# Side-chain substitutions in a minibinder against a Bacillota phosphatase-domain protein

The target was a tyrosine specific protein phosphatases domain-containing protein from Bacillota, and the sequence used may represent a single domain of it.

Target sequence: MNVKIYSKKAIEELLNKADRLENTAVISFYDPPNVGSGRAKPVDYKGKTDMLFQVAVNDIDIEVLSEYGFTFESFFTEAEELAEFIKEAHSKNMDIICQCEYGQSRSAACAAAILEFYEKNGISIFADYRYYPNQVIFNKIYDALIK

The starting binder was a helical miniprotein of 86 residues: SAVDRFILHVKGMREDEREALKPPGMSPDERKFKEDLYEMIDKVVQILKNGEPLSNEAVAELKREFRDQPKVVNWLLFIKHLYDRL

Modelled complex:
Amino acid sequence: MNVKIYSKKAIEELLNKADRLENTAVISFYDPPNVGSGRAKPVDYKGKTDMLFQVAVNDIDIEVLSEYGFTFESFFTEAEELAEFIKEAHSKNMDIICQCEYGQSRSAACAAAILEFYEKNGISIFADYRYYPNQVIFNKIYDALIK
Amino acid sequence: SAVDRFILHVKGMREDEREALKPPGMSPDERKFKEDLYEMIDKVVQILKNGEPLSNEAVAELKREFRDQPKVVNWLLFIKHLYDRL
Repeated sequence: MNVKIYSKKAIEELLNKADRLENTAVISFYDPPNVGSGRAKPVDYKGKTDMLFQVAVNDIDIEVLSEYGFTFESFFTEAEELAEFIKEAHSKNMDIICQCEYGQSRSAACAAAILEFYEKNGISIFADYRYYPNQVIFNKIYDALIK
Repeated sequence: SAVDRFILHVKGMREDEREALKPPGMSPDERKFKEDLYEMIDKVVQILKNGEPLSNEAVAELKREFRDQPKVVNWLLFIKHLYDRL
């Protein structure tokens, strides 16, 4: 099982060149809608993959959760469903794409959690200077996977 | 023992770093980051090999030492998370 990290720009370029992502589950993080804002829209995977988990979650971390009205427990409650999705993809021997807006924080956190759970190798993402994994999202996905 | 297996797990976290420190063209900031990350891992391993617990006090001291490297602190906190579940 290969795990890859894409930004929105990089995955959209890939999708423009390919008709379909073969044997690939996609996990896509996008920003929640803003009132009165034309913020970035989620990537459209219609017709491109058979397994998609697409979720709206802010790219905020432990230091500022309370400022946004969250507790650790109330933030990213979708982590349990995502863990089930990840385990299904693994059981089908699928590759996994983790995607978020910039391909640096939320998607990196997800990739690191998957690699740590299955290969004890989440460090390969944290040690990669390109990435700054969101710590709360990482911990919540990992904790959901070990249940 | 569970601690011995945990020590091997934590040591394994730096196995790829030796190759990552060799490539030419790595910026000084990236090299410093990787060196600090792997120094933190080595210190955790040394504490555990000495038969000492990875206590809250030990972690707090490491957090202060690496405070200028948030990703290093984040990985330390994950190691502590794993340790507490042994």

The site lay near the target's C-terminus. It combined helical residues, including nonpolar Ile123, Phe126, Ala127 and Phe138 and acidic Glu116 and Asp143, with a loop carrying Tyr129, Tyr131 and Tyr132. Throughout, residues numbered above 100 belong to the target and all others to the binder.

All structures and binding effects were model predictions, and experiments might show something different. Each mutant was compared with the current lead, the best design up to that point, beginning with the starting binder.

## 1. L82K

Leu82, on binder helix 4, rested against target Tyr142. With L82K in place, the binder was predicted to underperform the current lead. Lys82 found no lasting partner, and binder Lys71 and Asn74 each lost a hydrogen bond. A charged, flexible chain probably covered the tyrosine ring less well than leucine did.

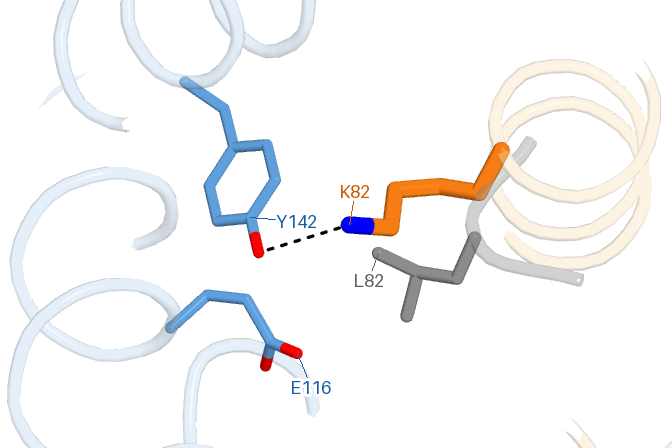
The L82K substitution, with the old side chain in gray, the new one in orange, and target Glu116 and Tyr142 in blue. Throughout, dashed lines are the polar contacts of just the one model drawn; the description keeps to bonds found in a majority of the models.

## 2. L82Y

The same leucine beside target Tyr142 was next replaced by tyrosine. As for L82Y, the binder ended up with far worse predicted binding. It could not be placed on the target with confidence. Together with the lysine result, this suggested a preference for a nonpolar side chain of moderate size.

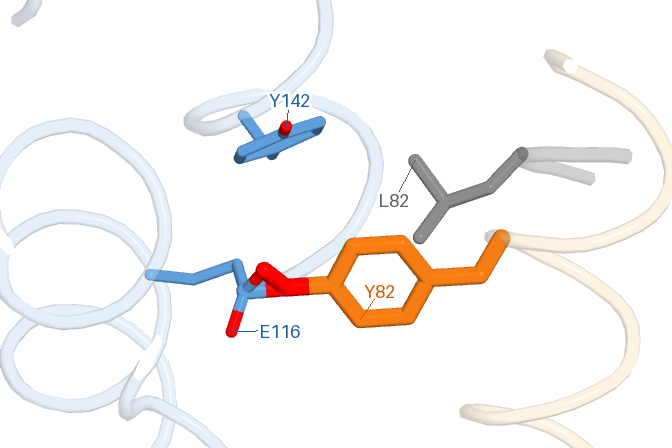
L82Y with target Glu116 and Tyr142.

## 3. E30R and F78L

Glu30, on binder helix 2, touched target Tyr129, while Phe78, on helix 4, lay against Glu116, Phe138 and Tyr142. The computed effect of E30R and F78L on binding, judged against the current lead, was a large reduction. No reliable complex emerged. Loss of aromatic packing was a plausible cause, but it could not be separated from the charge reversal.

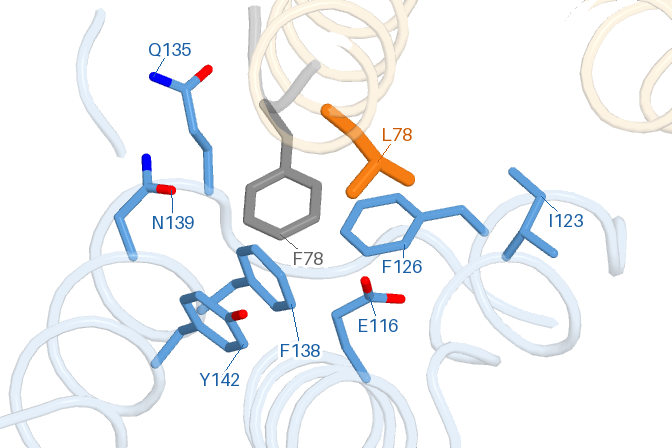
F78L among target Glu116, Ile123, Phe126, Phe138, Tyr142 and their neighbors.

## 4. H9K

His9, on binder helix 1, hydrogen-bonded to target Glu116 and leaned on Lys120. With H9K in place, the binder matched the current lead in predicted binding and was not retained. It adopted a different pose, in which Lys9 had no steady partner. The contacts did not explain why this cost so little.

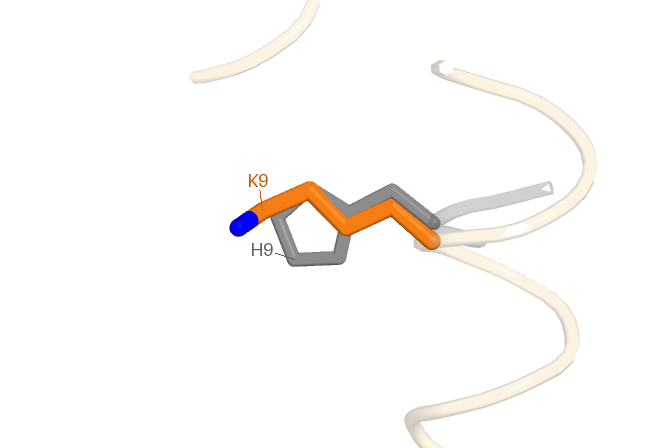
H9K, with the old binder laid onto the new pose and no target residue near enough to draw.

## 5. W75K

Trp75, on binder helix 4, covered target Gly122, Ile123, Phe126 and Phe138. As for W75K, the mutant was expected to bind about as well as the current lead, which stayed in place. Lys75 still touched Ile123 and Phe126, presumably through its methylene groups, while binder Asn74 gained contact with Phe126. The indole ring appeared dispensable despite its broad footprint.

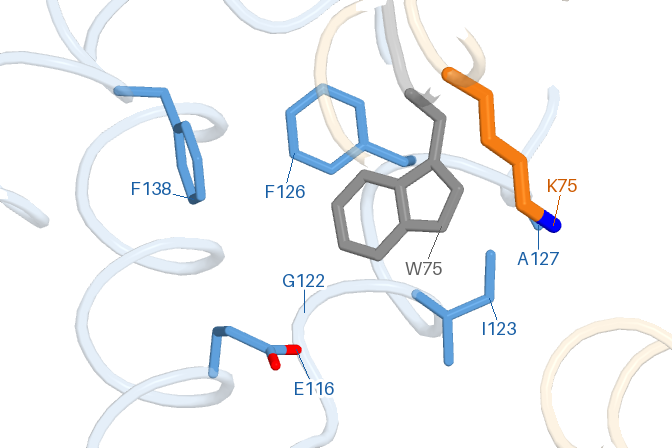
W75K with target residues including Gly122, Ile123, Phe126 and Phe138.

## 6. N74F

Asn74, on binder helix 4, lay against target Gln135 and hydrogen-bonded to it through its own backbone. The modelled effect of N74F on binding was a reduction relative to the current lead. Phe74 contacted Phe126, Gln135 and Phe138, but the hydrogen bond disappeared. The bulky ring may have disturbed the backbone's approach, at a cost that extra packing did not repay.

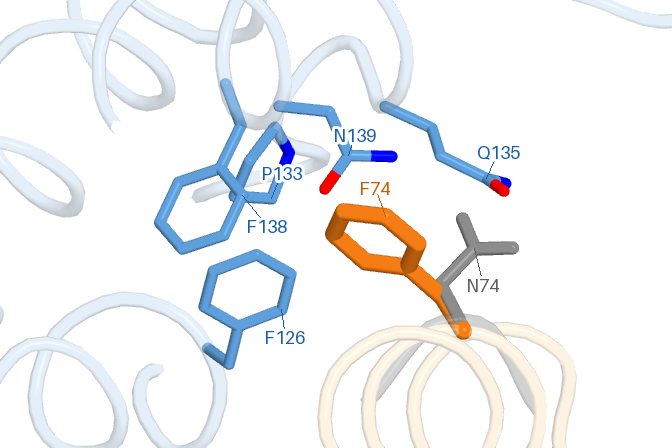
N74F with target Phe126, Pro133, Gln135, Phe138 and Asn139.

## 7. K71Y

Lys71, on binder helix 4, hydrogen-bonded to the target backbone at Phe126, Asp128 and Tyr131 and touched Tyr132. With K71Y in place, the binder fell short of the current lead in predicted binding. Tyr71 packed against Tyr131 and Tyr132 but made none of those bonds. An ammonium group can serve several backbone carbonyls at once, which probably suited this loop better than a ring.

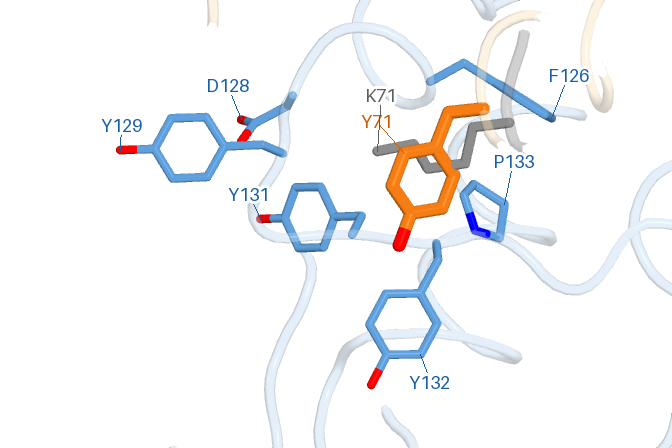
K71Y with target residues including Phe126, Asp128, Tyr131 and Tyr132.

## 8. F33Y and K71L

Phe33, on binder helix 2, sat against target Ala127 and Tyr129, and Lys71 held the nearby target backbone. As for F33Y with K71L, the binder ended up far weaker in the prediction. Its position on the target was uncertain. Leucine's side chain cannot replace lysine's hydrogen bonds, a likely liability, although the new hydroxyl at position 33 may also have contributed.

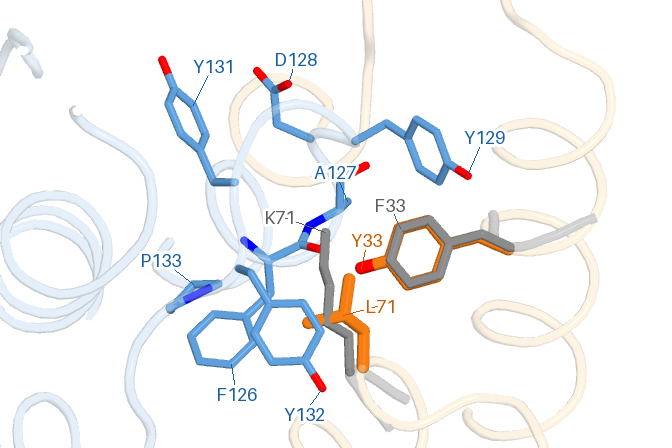
K71L and F33Y, with the mutant laid onto the earlier pose, near target residues including Phe126, Ala127, Tyr129 and Tyr132.

## 9. K34Y and Y38I

Lys34 and Tyr38, both on binder helix 2, only grazed target Ala127. The predicted effect of K34Y and Y38I on binding was a large improvement, and this mutant became the current lead.

Tyr34 packed against target Tyr129 and hydrogen-bonded to its backbone, whereas Ile38 made no persistent target contact. Binder Lys71 exchanged its backbone bond at Phe126 for one at Tyr129, and Asn74 reached Phe126 and Tyr132. His9 lost its bond to Glu116, and Leu37 its contact with Ile123. The interface seemed to have resettled, but this mutant alone could not show which substitution was responsible.

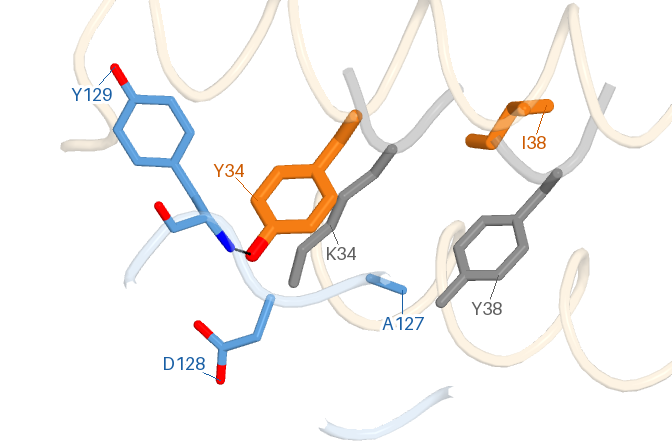
K34Y and Y38I with target Ala127, Asp128 and Tyr129.

## 10. Y34K

Binder Tyr34, which packed against and hydrogen-bonded to target Tyr129, was returned to lysine while Ile38 remained. With Y34K in place, the binder was predicted to outperform the current lead, and replaced it. Lys34 now hydrogen-bonded to the backbone of target Ala127, and binder Lys71 gained packing against Tyr129.

This design differed from the start only by Y38I, so the earlier gain had not required Tyr34. Since Ile38 had shown no steady target contact, it may have acted indirectly, by altering how helix 2 was seated.

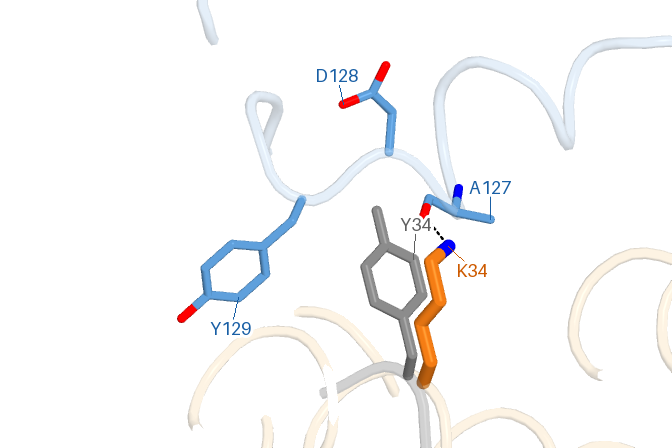
Y34K with target Ala127, Asp128 and Tyr129.

## 11. W75A

In the current lead, binder Trp75 packed only against target Ile123. As for W75A, the binder ended up with better computed binding, and the substitution was carried forward alongside Y38I. Ala75 merely brushed Phe126, while binder Glu17 gained contact with Ala127 and Lys71 lost contact with Tyr132. Removing bulk may have let neighboring side chains settle more comfortably, consistent with the earlier tolerance of lysine here.

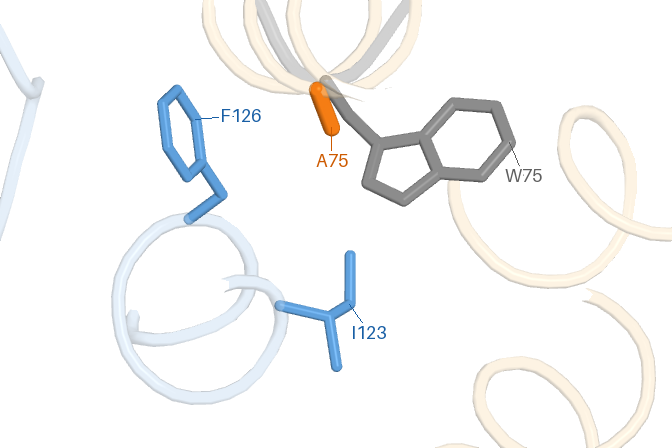
W75A with target Ile123 and Phe126.

## 12. D29W

Asp29, on binder helix 2, made only glancing contact with target Tyr129. The effect of D29W on binding, judged against the current lead, was predicted to be neutral, and it was not kept. Trp29 likewise hardly reached Tyr129, although binder Pro70 and Lys71 picked up contact with Tyr132. The position was probably too peripheral to use a large ring.

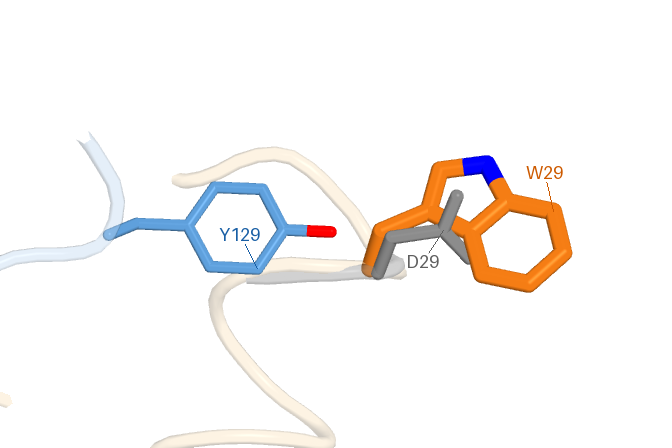
D29W with target Tyr129.

## 13. D4E

Asp4, on binder helix 1, had no stable contact with the target. With D4E in place, the binder equalled the current lead in modelled binding and was set aside. Glu4 had no partner either, so lengthening the side chain while preserving its charge presumably changed little.

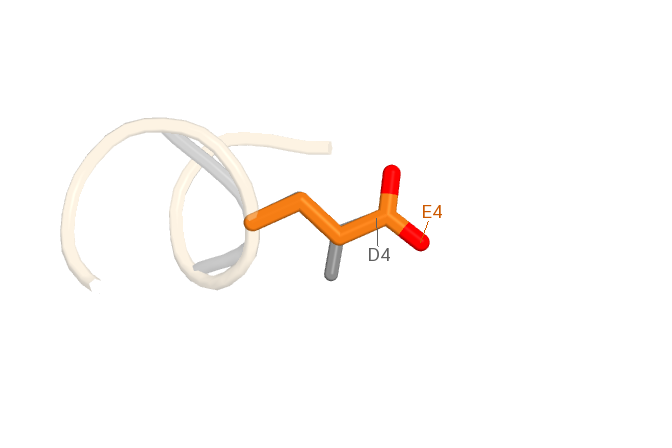
D4E, with no target residue close enough to draw.

## 14. H9Y

In the current lead, binder His9 hydrogen-bonded to target Glu116 and the backbone of Lys120, and also packed against that lysine. As for H9Y, predicted binding ended up about as before, and the lead was unchanged. Tyr9 reproduced these interactions and added packing against Glu116. Because lysine had also been tolerated without them, the position appeared permissive.

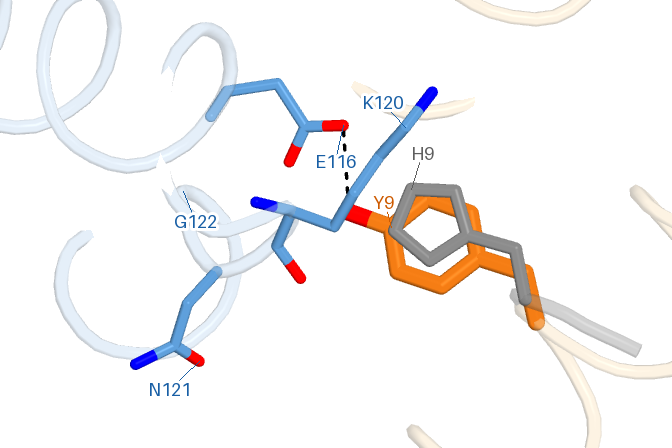
H9Y with target Glu116, Lys120, Asn121 and Gly122.

## 15. E17V and I38Y

Glu17, on binder helix 1, rested on target Ala127, while Ile38 lacked a regular target partner. The computed effect of E17V and I38Y on binding was neutral, and neither entered the current lead. Val17 scarcely touched Ala127, and Tyr38 remained unengaged.

The contacts did not explain why restoring tyrosine carried no net penalty. Valine may have compensated, or Ile38 may have mattered less once Trp75 was gone.

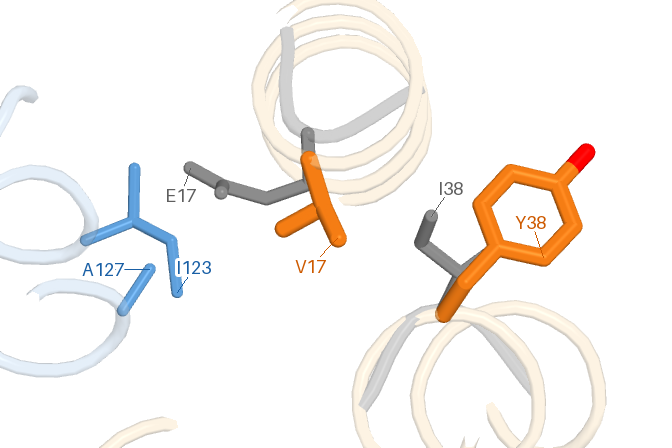
E17V and I38Y with target Ile123 and Ala127.

## 16. F33M

Binder Phe33 still lay against target Ala127 and Tyr129. With F33M in place, the binder was expected to match the current lead and did not displace it. Met33 kept only the Tyr129 contact, while binder Lys71 shifted its backbone bonding from Tyr129 to Phe126 and Asp128. A flexible nonpolar chain apparently served as well as the ring.

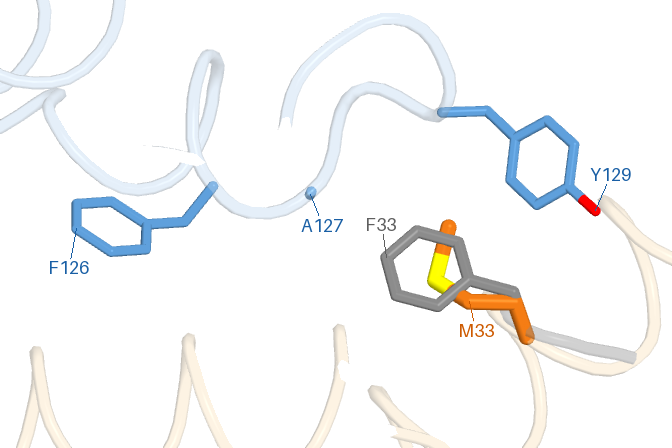
F33M with target Phe126, Ala127 and Tyr129.

## 17. E17W

Binder Glu17, in contact with target Ala127, was replaced by tryptophan. As for E17W, the binder ended up with weaker predicted binding than the current lead. Trp17 touched both Ile123 and Ala127, so its contacts alone did not explain the decline. Since valine had been tolerated in a double mutant, excess bulk seemed a likelier cause than loss of charge.

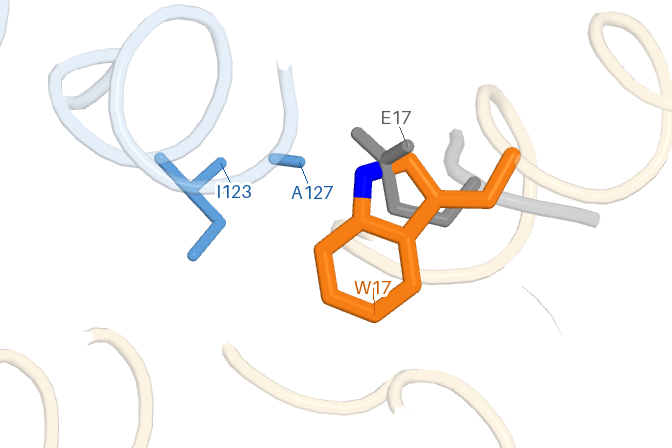
E17W with target Ile123 and Ala127.

## The best design and what the target favored

The best design was mutant 11, which carried Y38I and W75A. It had a confidently modelled interface and was predicted to bind far better than the start.

Final sequence: SAVDRFILHVKGMREDEREALKPPGMSPDERKFKEDLIEMIDKVVQILKNGEPLSNEAVAELKREFRDQPKVVNALLFIKHLYDRL

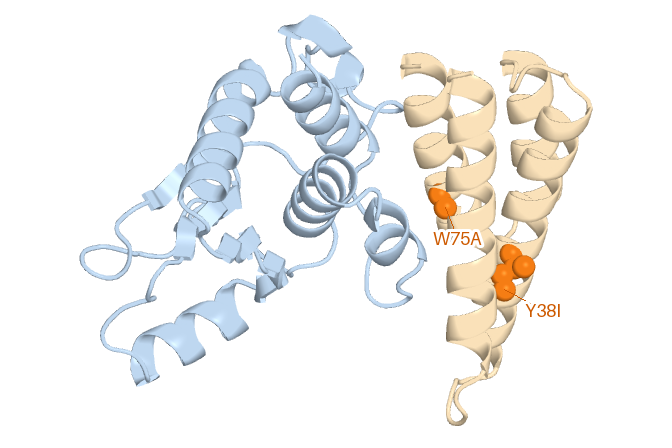
The whole final complex, with the target in pale blue, the binder in pale orange, and the substituted side chains Ile38 and Ala75 as orange spheres.

Binder helix 4 carried much of the interface. Phe78 lay against target Glu116, Gly122, Ile123, Phe126 and Phe138, Leu82 against Glu116 and Tyr142, and Leu77 against Gln135. Lys71 and Asn74 hydrogen-bonded to the target's loop backbone. His81 bonded to Asn139 and Asp143, and Arg85 formed a salt bridge with Asp143, though neither binder position was varied. From helix 2, Phe33, Lys34 and Leu37 gathered around target Ala127.

The predictions favored lysine at binder positions 71 and 34, where it could bond to the target backbone, a small polar residue at 74, and leucine at 82. They also favored alanine at 75 and, at least while Trp75 was present, isoleucine at 38. Phenylalanine at 78 seemed worth preserving, although it was changed only in a double mutant. Position 33 accepted phenylalanine or methionine, and positions 4, 9 and 29 tolerated the replacements tried. The predictions disfavored lysine at 82 and the aromatic rings introduced at 17, 71, 74 and 82, even where a ring added packing against the target.